Student: The target is a bacterial ribosomal protein L7Ae family protein.

Target sequence: MSKGKHIPLRTCIGCGEKKPKRELLRIVRTEDNSISYDPKGKASGRGTYICPKKECLELAIKKKAFSYALKCEISRESLERLKEELEKEITRRGEMVV

Starting antibody Fv: VH: QVQLVQSGAEVKKPGASVKVSCKASGYTFTSYKINWMRQAPGQGLEWMGWINTGSDDTTYADKFQGRVTFTLDTSISTAYMELSRLRSDDTAVYYCARDNGLPSYPYLVKWGQGTLVTVSS VL: DVVMTQSPLSLPVTLGQPASISCRSSQSLVGIDGFDFLHWYLQKPGQSPQLLIYLEDIRAWGVPDRFSGSGSGTDFTLKISRVEAEDVGVYYCMQTVGDKYTFGQGTKLEIK

Predicted complex (target, then binder):
């Protein structure tokens, strides 16, 4: 298999490590300031990334990194909804890796 | 499921060496450090050091420096701890544990089942 | 080495009552991002240790919310709001702020 020499990397806002974009979970802010997980990575808007690991999600929350990276205030309710979405995907990927 | 399966119990005489294995499964072995701890009968946990499975870098607790060696066989996802010049007070259960894979925020997540090493004269 | 001191070393508790365990360090455990690199483990009878709380106050996966951590710098506390029978075992604090890690002596929690 041939890969191009240009592999897009992004930084996990939890742990700070750079990884290929496809290995990360993307979170997006839309025009109405809604915050959600972007499973296909194609949603319009400002985006940020975390590793698909519970540890990185919890670090990002403790750092308040989503608000900083997405440049918006995030209500407690929106953050809880986002956390549930991401935890579900993290669990799903862990089951597939088994 | 992440598993760390350790080798079986050992009985050794003073002055001998012991080598305990820790076989990992269910994750990418080279992405996480392996730490080693021990626990003497009725006593608390004692950290012995760690090995970086991707680089072979090691850190040993001062108490064990010069007597302990950590090694790897990445082809079988296995870490080893060798303790030399055994004394009776080295009798303990020895544990391996995997960290969280986060170099800037280390903490231990998954532990092996433990290996009893008995050193008797 | 960073010395970790737990109190009490033995903690008999009535079922359903709260429990509190103290851990004090000889040096500050504040590390990167201002986080406290203090973690709590439970070793149930006959078992390997399991992670309860990491980075001072974050519960590990699957840990019930009756467990909570607090503290900063050199003085830390693990609390159990209502002790259940499954909580019996030895609790250890552990620091990872430096390159060499250390555990507290352990606190044995028993149902009286």
């Amino acid at each position: 298999m041939s890969k191009g020499k240009h592999i897009p990397l992004r930084t996990c806002i939890g742990c700070g490590e750079k990884k290929p974009k496809r290995e990360l979970l993307r979170i997006v802010r839309t025009e109405d300031n809604s915050i959600s997980y972007d499973p296909k990575g194609k949603a319009s808007g400002r985006g940020t990334y975390i590793c698909p690991k519970k540890e990185c999600l919890e670090l990002a929350i403790k750092k308040k990194a989503f608000s900083y990276a997405l440049k918006c205030e995030i209500s407690r309710e929106s953050l809880e909804r986002l956390k549930e979405e991401l935890e579900k995907e993290i669990t799903r990927r862990g089951e597939m890796v088994v | 499921q992440v598993q760390l399966v350790q080798s079986g119990a050992e009985v050794k005489k003073p002055g001998a060496s012991v080598k305990v294995s820790c076989k990992a499964s269910g994750y990418t072995f080279t992405s996480y450090k392996i730490n080693w701890m021990r626990q003497a009968p009725g006593q608390g946990l004692e950290w012995m050091g760690w090995i970086n499975t991707g680089s072979d870098d090691t850190t040993y607790a001062d108490k064990f420096q010069g007597r302990v060696t950590f090694t790897l066989d990445t082809s079988i996802s296995t870490a080893y701890m060798e303790l030399s010049r055994l004394r009776s007070d080295d009798t303990a259960v020895y544990y391996c544990a995997r960290d969280n894979g986060l170099p800037s925020y280390p903490y231990l997540v998954k532990w092996g089942q433990g290996t009893l090493v008995t050193v008797s004269s | 080495d960073v010395v970790m001191t737990q109190s009490p070393l033995s903690l008999p508790v009535t079922l359903g009552q709260p429990a509190s365990i103290s851990c004090r360090s000889s040096q500050s455990l504040v590390g990167i991002d201002g986080f406290d690199f203090l973690h709590w483990y439970l070793q149930k009878p006959g078992q390997s240790p399991q992670l309860l709380i990491y980075l001072e106050d974050i519960r590990a996966w699957g840990v019930p919310d009756r467990f909570s951590g607090s503290g900063s710098g050199t003085d830390f506390t693990l609390k159990i709001s209502r002790v259940e029978a499954e909580d019996v075992g030895v609790y250890y604090c552990m620091q990872t702020v430096g390159d060499k890690y250390t555990f507290g002596q352990g606190t044995k929690l028993e149902i009286k």

Tutor: Every structure and every effect on binding described here is computed rather than measured.

Student: With each chain numbered sequentially and target residues left unprefixed, what does H:G101D/L:I58Y do?

Tutor: The starting design has no reliable pose, so neither H:Gly101 in CDR-H3 nor L:Ile58 in CDR-L2 has known partners. The pair is predicted to diminish binding, and the start remains the running best. The mutant cannot be placed reliably either, so contacts offer no explanation.

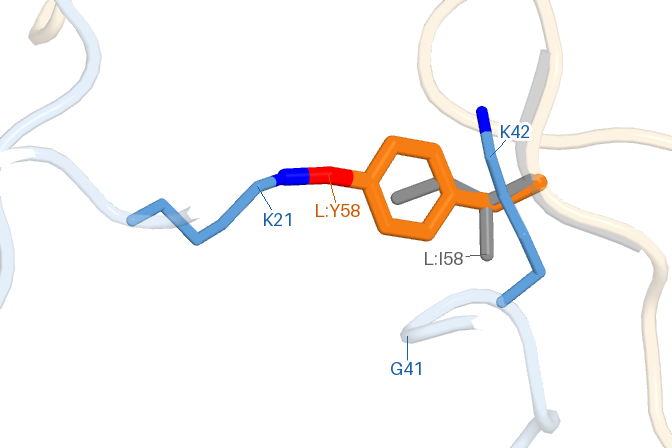
L:I58Y near Lys21, Gly41 and Lys42, with the old binder laid onto the new pose, the old side chain gray, the new one orange and target residues blue. Only one of the repeated predictions is pictured each time, with dashes for its possible hydrogen bonds; the text follows the consensus of the predictions, so the two can differ.

Student: What about H:N100H/H:Y107H?

Tutor: H:Asn100 and H:Tyr107 both lie in CDR-H3, with no contacts yet assignable. Histidine at both is predicted to diminish binding, so neither is kept. The pose stays uncertain, and the two effects cannot be separated.

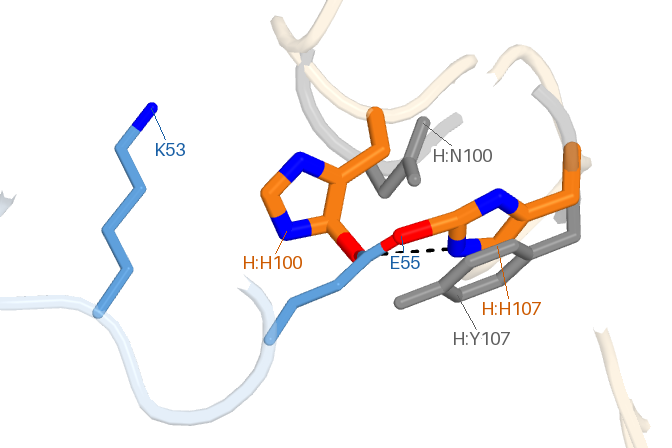
H:N100H/H:Y107H with the target's Lys53 and Glu55.

Student: And H:S104R, in the same loop?

Tutor: H:Ser104 likewise has no dependable contacts. Arginine is predicted to boost binding, making this the running best. A credible pose appears, in which H:Arg104 hydrogen-bonds to the backbone of Cys15 and Gly16 and rests against Gly16. Its length and hydrogen-bond donors may help it engage this target loop.

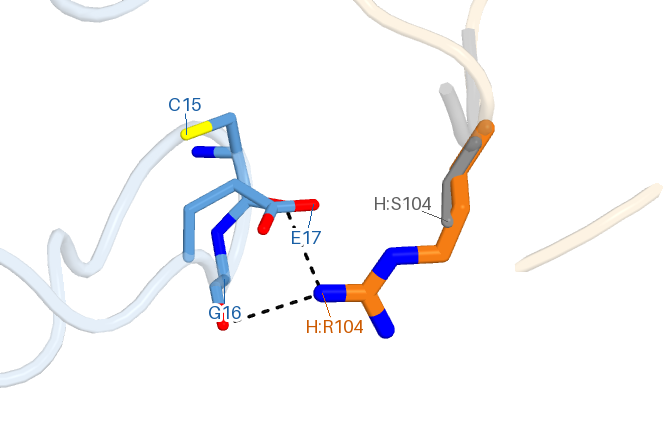
H:S104R beside Cys15, Gly16 and Glu17.

Student: From there, how does L:I58K/L:W61D fare?

Tutor: In CDR-L2, L:Ile58 lies against Glu58 and Lys62, and L:Trp61 against Lys54. The mutations are predicted to diminish binding sharply and are dropped. The pose becomes uncertain. Charged groups may be poor substitutes for hydrophobic ones along the carbon stems of those target side chains, though neither mutation can be blamed alone.

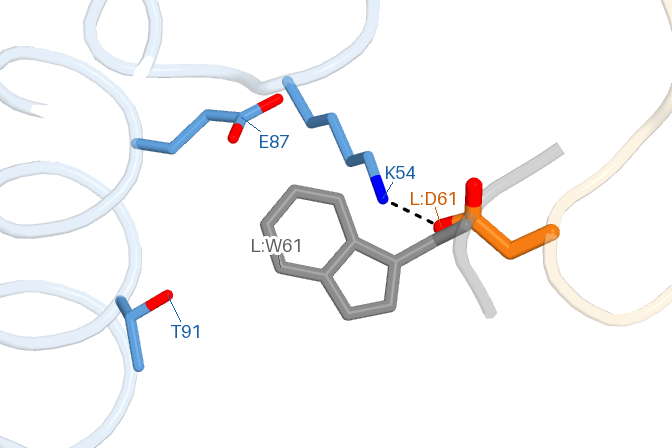
L:W61D with Lys54, Glu87 and Thr91.

Student: What happens with L:D33G?

Tutor: L:Asp33, in CDR-L1, forms a salt bridge with Lys63. Glycine is predicted to diminish binding greatly, so aspartate stays. No trustworthy pose remains, which suggests that the charge pair is an anchor, although added loop flexibility could also matter.

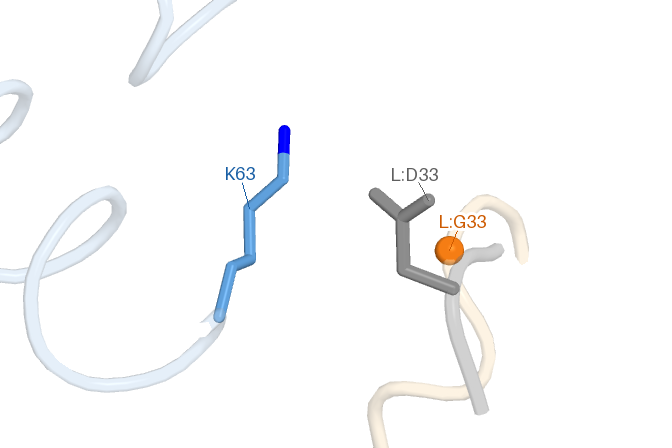
L:D33G and the target's Lys63.

Student: How about L:W61M?

Tutor: This replaces the tryptophan resting on Lys54. Predicted binding is essentially unchanged, and the running best keeps tryptophan. Methionine only grazes Lys54, so close contact from a large ring seems dispensable here.

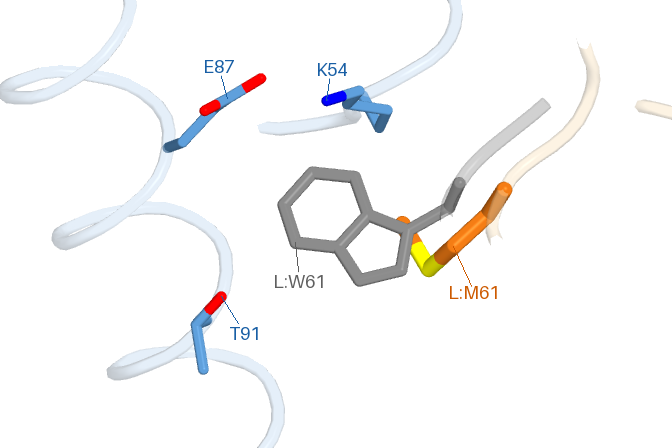
L:W61M with Lys54, Glu87 and Thr91.

Student: What does H:N100P do?

Tutor: H:Asn100 has a backbone hydrogen bond with Lys53. Proline is predicted to leave binding about where it is and is not carried forward. The bond survives, and H:Arg104 gains a salt bridge with Glu17. A contact made through the backbone may tolerate some side-chain changes.

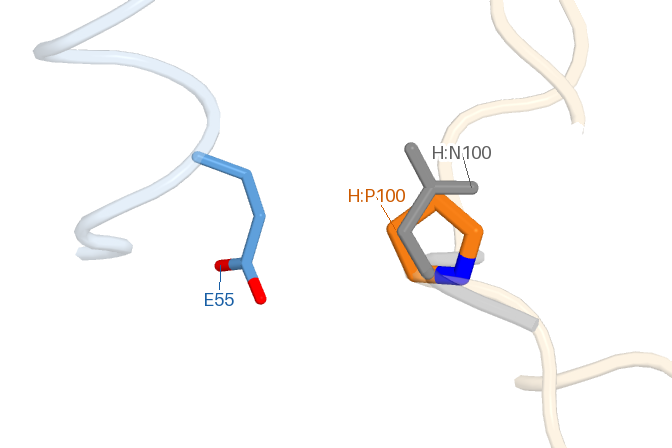
H:N100P shown with Glu55.

Student: And H:Y107F?

Tutor: H:Tyr107 only brushes Glu55. Removing its hydroxyl is predicted to boost binding greatly, and the mutation joins H:S104R in the running best. H:Phe107 now sits against Glu55, H:Leu102 gains contact with Lys53 and Cys56, and H:Arg104 forms a salt bridge with Glu17. A hydroxyl is costly to bury without a partner, so losing it may let the loop settle closer.

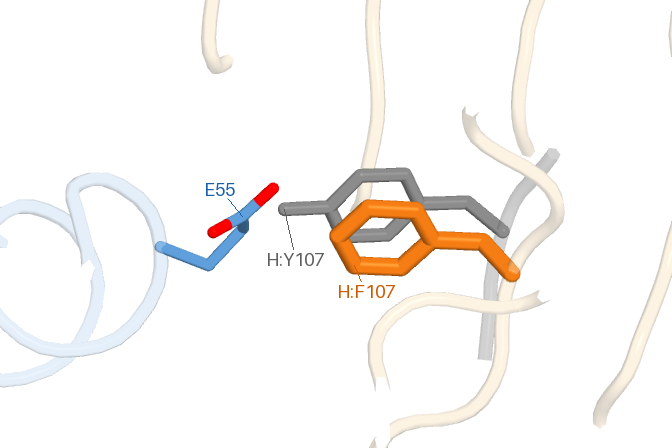
H:Y107F beside Glu55.

Student: What comes of H:P103R/L:F35I?

Tutor: H:Pro103 in CDR-H3 touches Glu17, while L:Phe35 in CDR-L1 lies across Leu59, Lys62 and Lys63. Together the mutations are predicted to boost binding, and both enter the running best. H:Arg103 still touches Glu17, and L:Ile35 keeps Lys62 and Lys63 but not Leu59. L:Asp33 now also presses against Lys63, while H:Arg104 loses its bond to Cys15. Positive charge near Glu17 may help, as may a smaller side chain beside the lysines, but the credit cannot be divided.

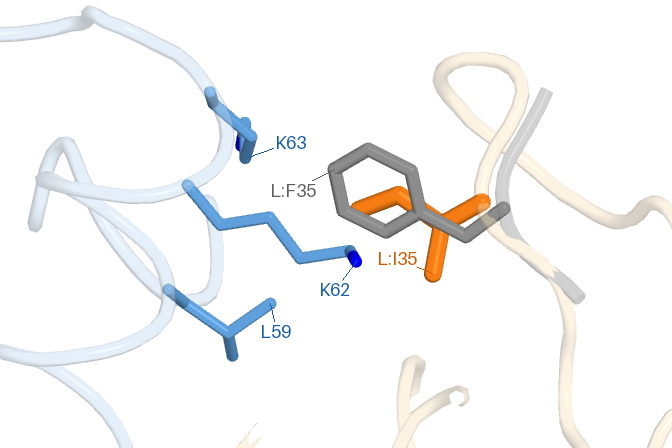
L:F35I with Leu59, Lys62 and Lys63.

Student: How does H:Y105I compare with that design?

Tutor: H:Tyr105, in CDR-H3, nestles against Cys15 and Leu59 and hydrogen-bonds to Lys63. Isoleucine is predicted to diminish binding and is set aside. It keeps the nonpolar contacts but cannot bond to Lys63, a plausible source of the loss. Elsewhere, L:Trp61 leaves Lys54, while H:Arg104 regains its bond to Cys15 and L:Ile35 reaches Leu59.

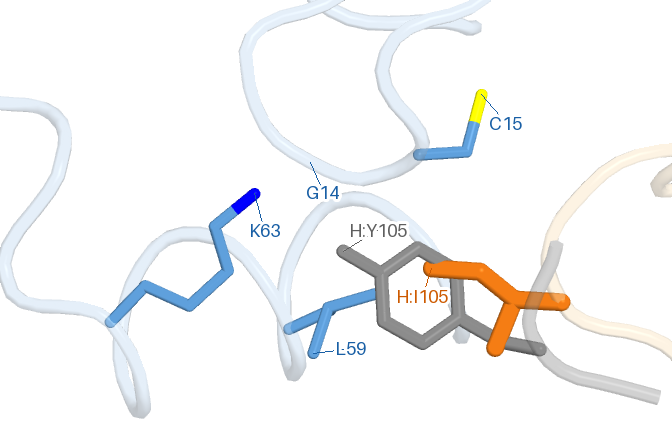
H:Y105I among Gly14, Cys15, Leu59 and Lys63.

Student: And H:Y105L?

Tutor: The same tyrosine, spanning Cys15, Leu59 and Lys63, becomes leucine. This is predicted to diminish binding sharply, so the running best stands. Leucine also keeps Cys15 and Leu59 without the hydrogen bond, while H:Val109 loses Val97 and L:Ile35 loses Lys62. That wider loosening might explain why it fares worse than isoleucine.

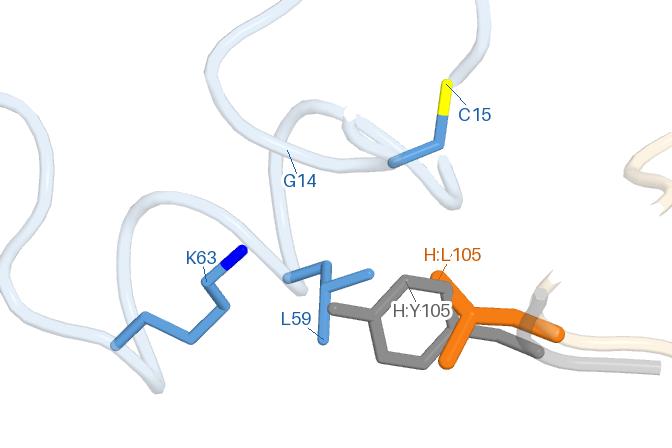
H:Y105L among Gly14, Cys15, Leu59 and Lys63.

Student: What about H:K110T?

Tutor: H:Lys110, at the end of CDR-H3, makes glancing contact with Val97. The prediction is for much the same binding, and lysine stays. Threonine has no lasting target contact, H:Val109 loses Val97, and L:Trp61 loses a contact with Met96. These contacts with the target's tail appear to contribute little.

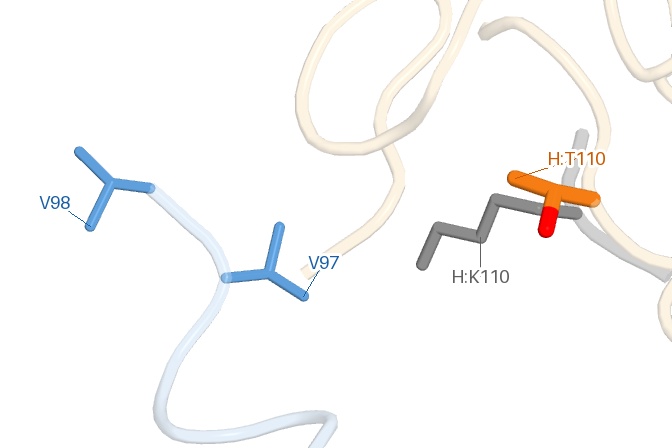
H:K110T with Val97 and Val98.

Student: How does H:R104Y turn out?

Tutor: In the running best, H:Arg104 hydrogen-bonds to the backbone of Gly16. With tyrosine, predicted binding holds about level, and arginine is retained. H:Tyr104 leans on Glu17 instead, perhaps making up for the lost bond. Reaching this loop may therefore matter more than carrying a positive charge.

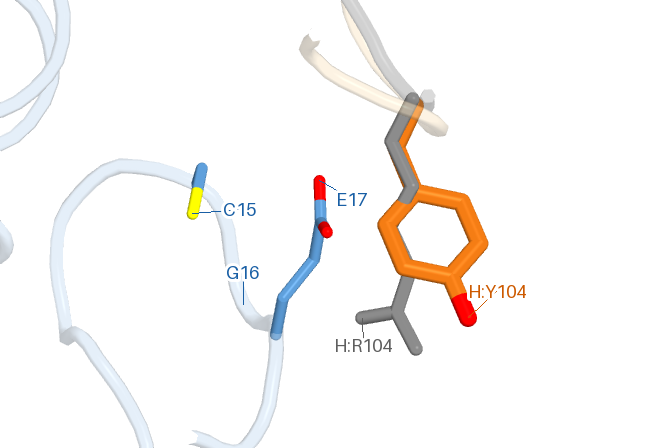
H:R104Y beside Cys15, Gly16 and Glu17.

Student: What does H:Y105S do?

Tutor: It swaps the tyrosine contacting Cys15, Leu59 and Lys63 for a short side chain that also bears a hydroxyl. The mutation is predicted to diminish binding greatly and is not kept. Serine merely skims Leu59, its hydroxyl presumably too distant for Lys63. L:Trp61 loses Lys54 and Met96. H:Asn100 and H:Leu102 pick up Glu55, and H:Arg104 gains a backbone hydrogen bond with Glu17, apparently without compensating.

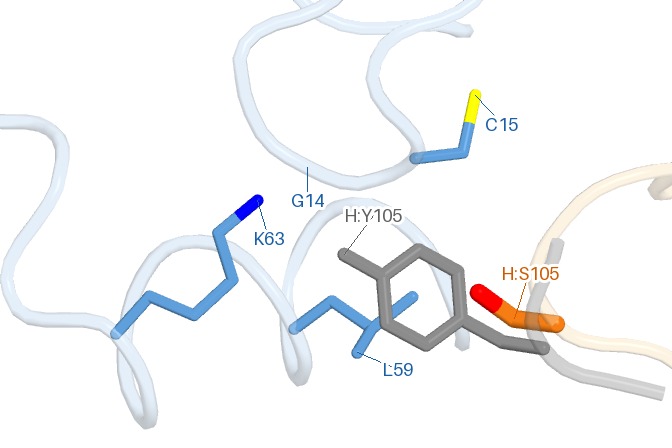
H:Y105S among Gly14, Cys15, Leu59 and Lys63.

Student: And H:Y105N?

Tutor: Here an amide replaces the phenol group that meets Cys15, Leu59 and Lys63. Asparagine is predicted to diminish binding steeply, so tyrosine stays. With no reliable pose, its contacts are unknown. Taken together, the substitutions suggest that this site needs both nonpolar bulk and a far-reaching polar tip.

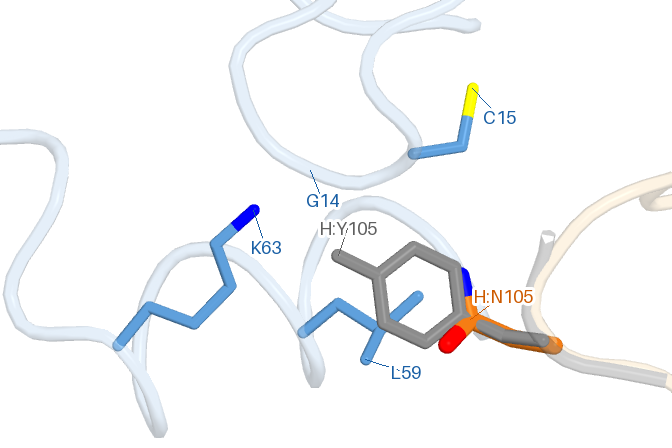
H:Y105N with Gly14, Cys15, Leu59 and Lys63.

Student: Which design ranks best overall?

Tutor: The one carrying H:P103R/H:S104R/H:Y107F/L:F35I, a combination predicted to boost binding greatly over the start, with a confidently modelled interface.

Its sequence: VH: QVQLVQSGAEVKKPGASVKVSCKASGYTFTSYKINWMRQAPGQGLEWMGWINTGSDDTTYADKFQGRVTFTLDTSISTAYMELSRLRSDDTAVYYCARDNGLRRYPFLVKWGQGTLVTVSS VL: DVVMTQSPLSLPVTLGQPASISCRSSQSLVGIDGIDFLHWYLQKPGQSPQLLIYLEDIRAWGVPDRFSGSGSGTDFTLKISRVEAEDVGVYYCMQTVGDKYTFGQGTKLEIK

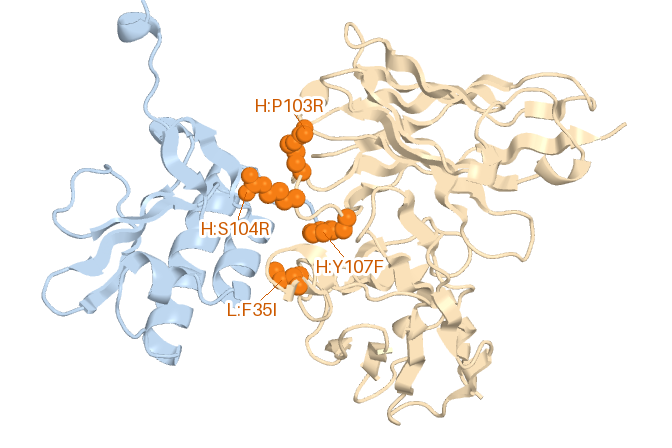
The whole final complex, with the target pale blue, the binder pale orange and side chains that differ from the start as orange spheres.

Student: So what does this target want from a binder?

Tutor: The predictions favor a CDR-H3 that spans the loop around Cys15 and the helix running through Glu55 to Lys63. They prefer H:Tyr105, with its ring on Cys15 and Leu59 and its hydroxyl at Lys63, and the hydroxyl-free H:Phe107 against Glu55. Position H:104 suits a long side chain, arginine or tyrosine, that reaches Gly16 or Glu17. H:Arg103 and L:Ile35 are supported only as a pair.

On the light chain, they favor acidic residues facing the helix's lysines, most clearly L:Asp33 at Lys63. L:Glu56 and L:Asp57 form modelled salt bridges with Lys62, and H:Leu102 covers Cys15 and Cys56, though no mutant tests them.

Proline at H:100, threonine at H:110 and methionine at L:61 make little predicted difference. The changes to avoid are removing the L:Asp33 side chain, trading H:Tyr105 for an aliphatic or small polar residue, and the combinations L:I58K/L:W61D, H:G101D/L:I58Y and H:N100H/H:Y107H.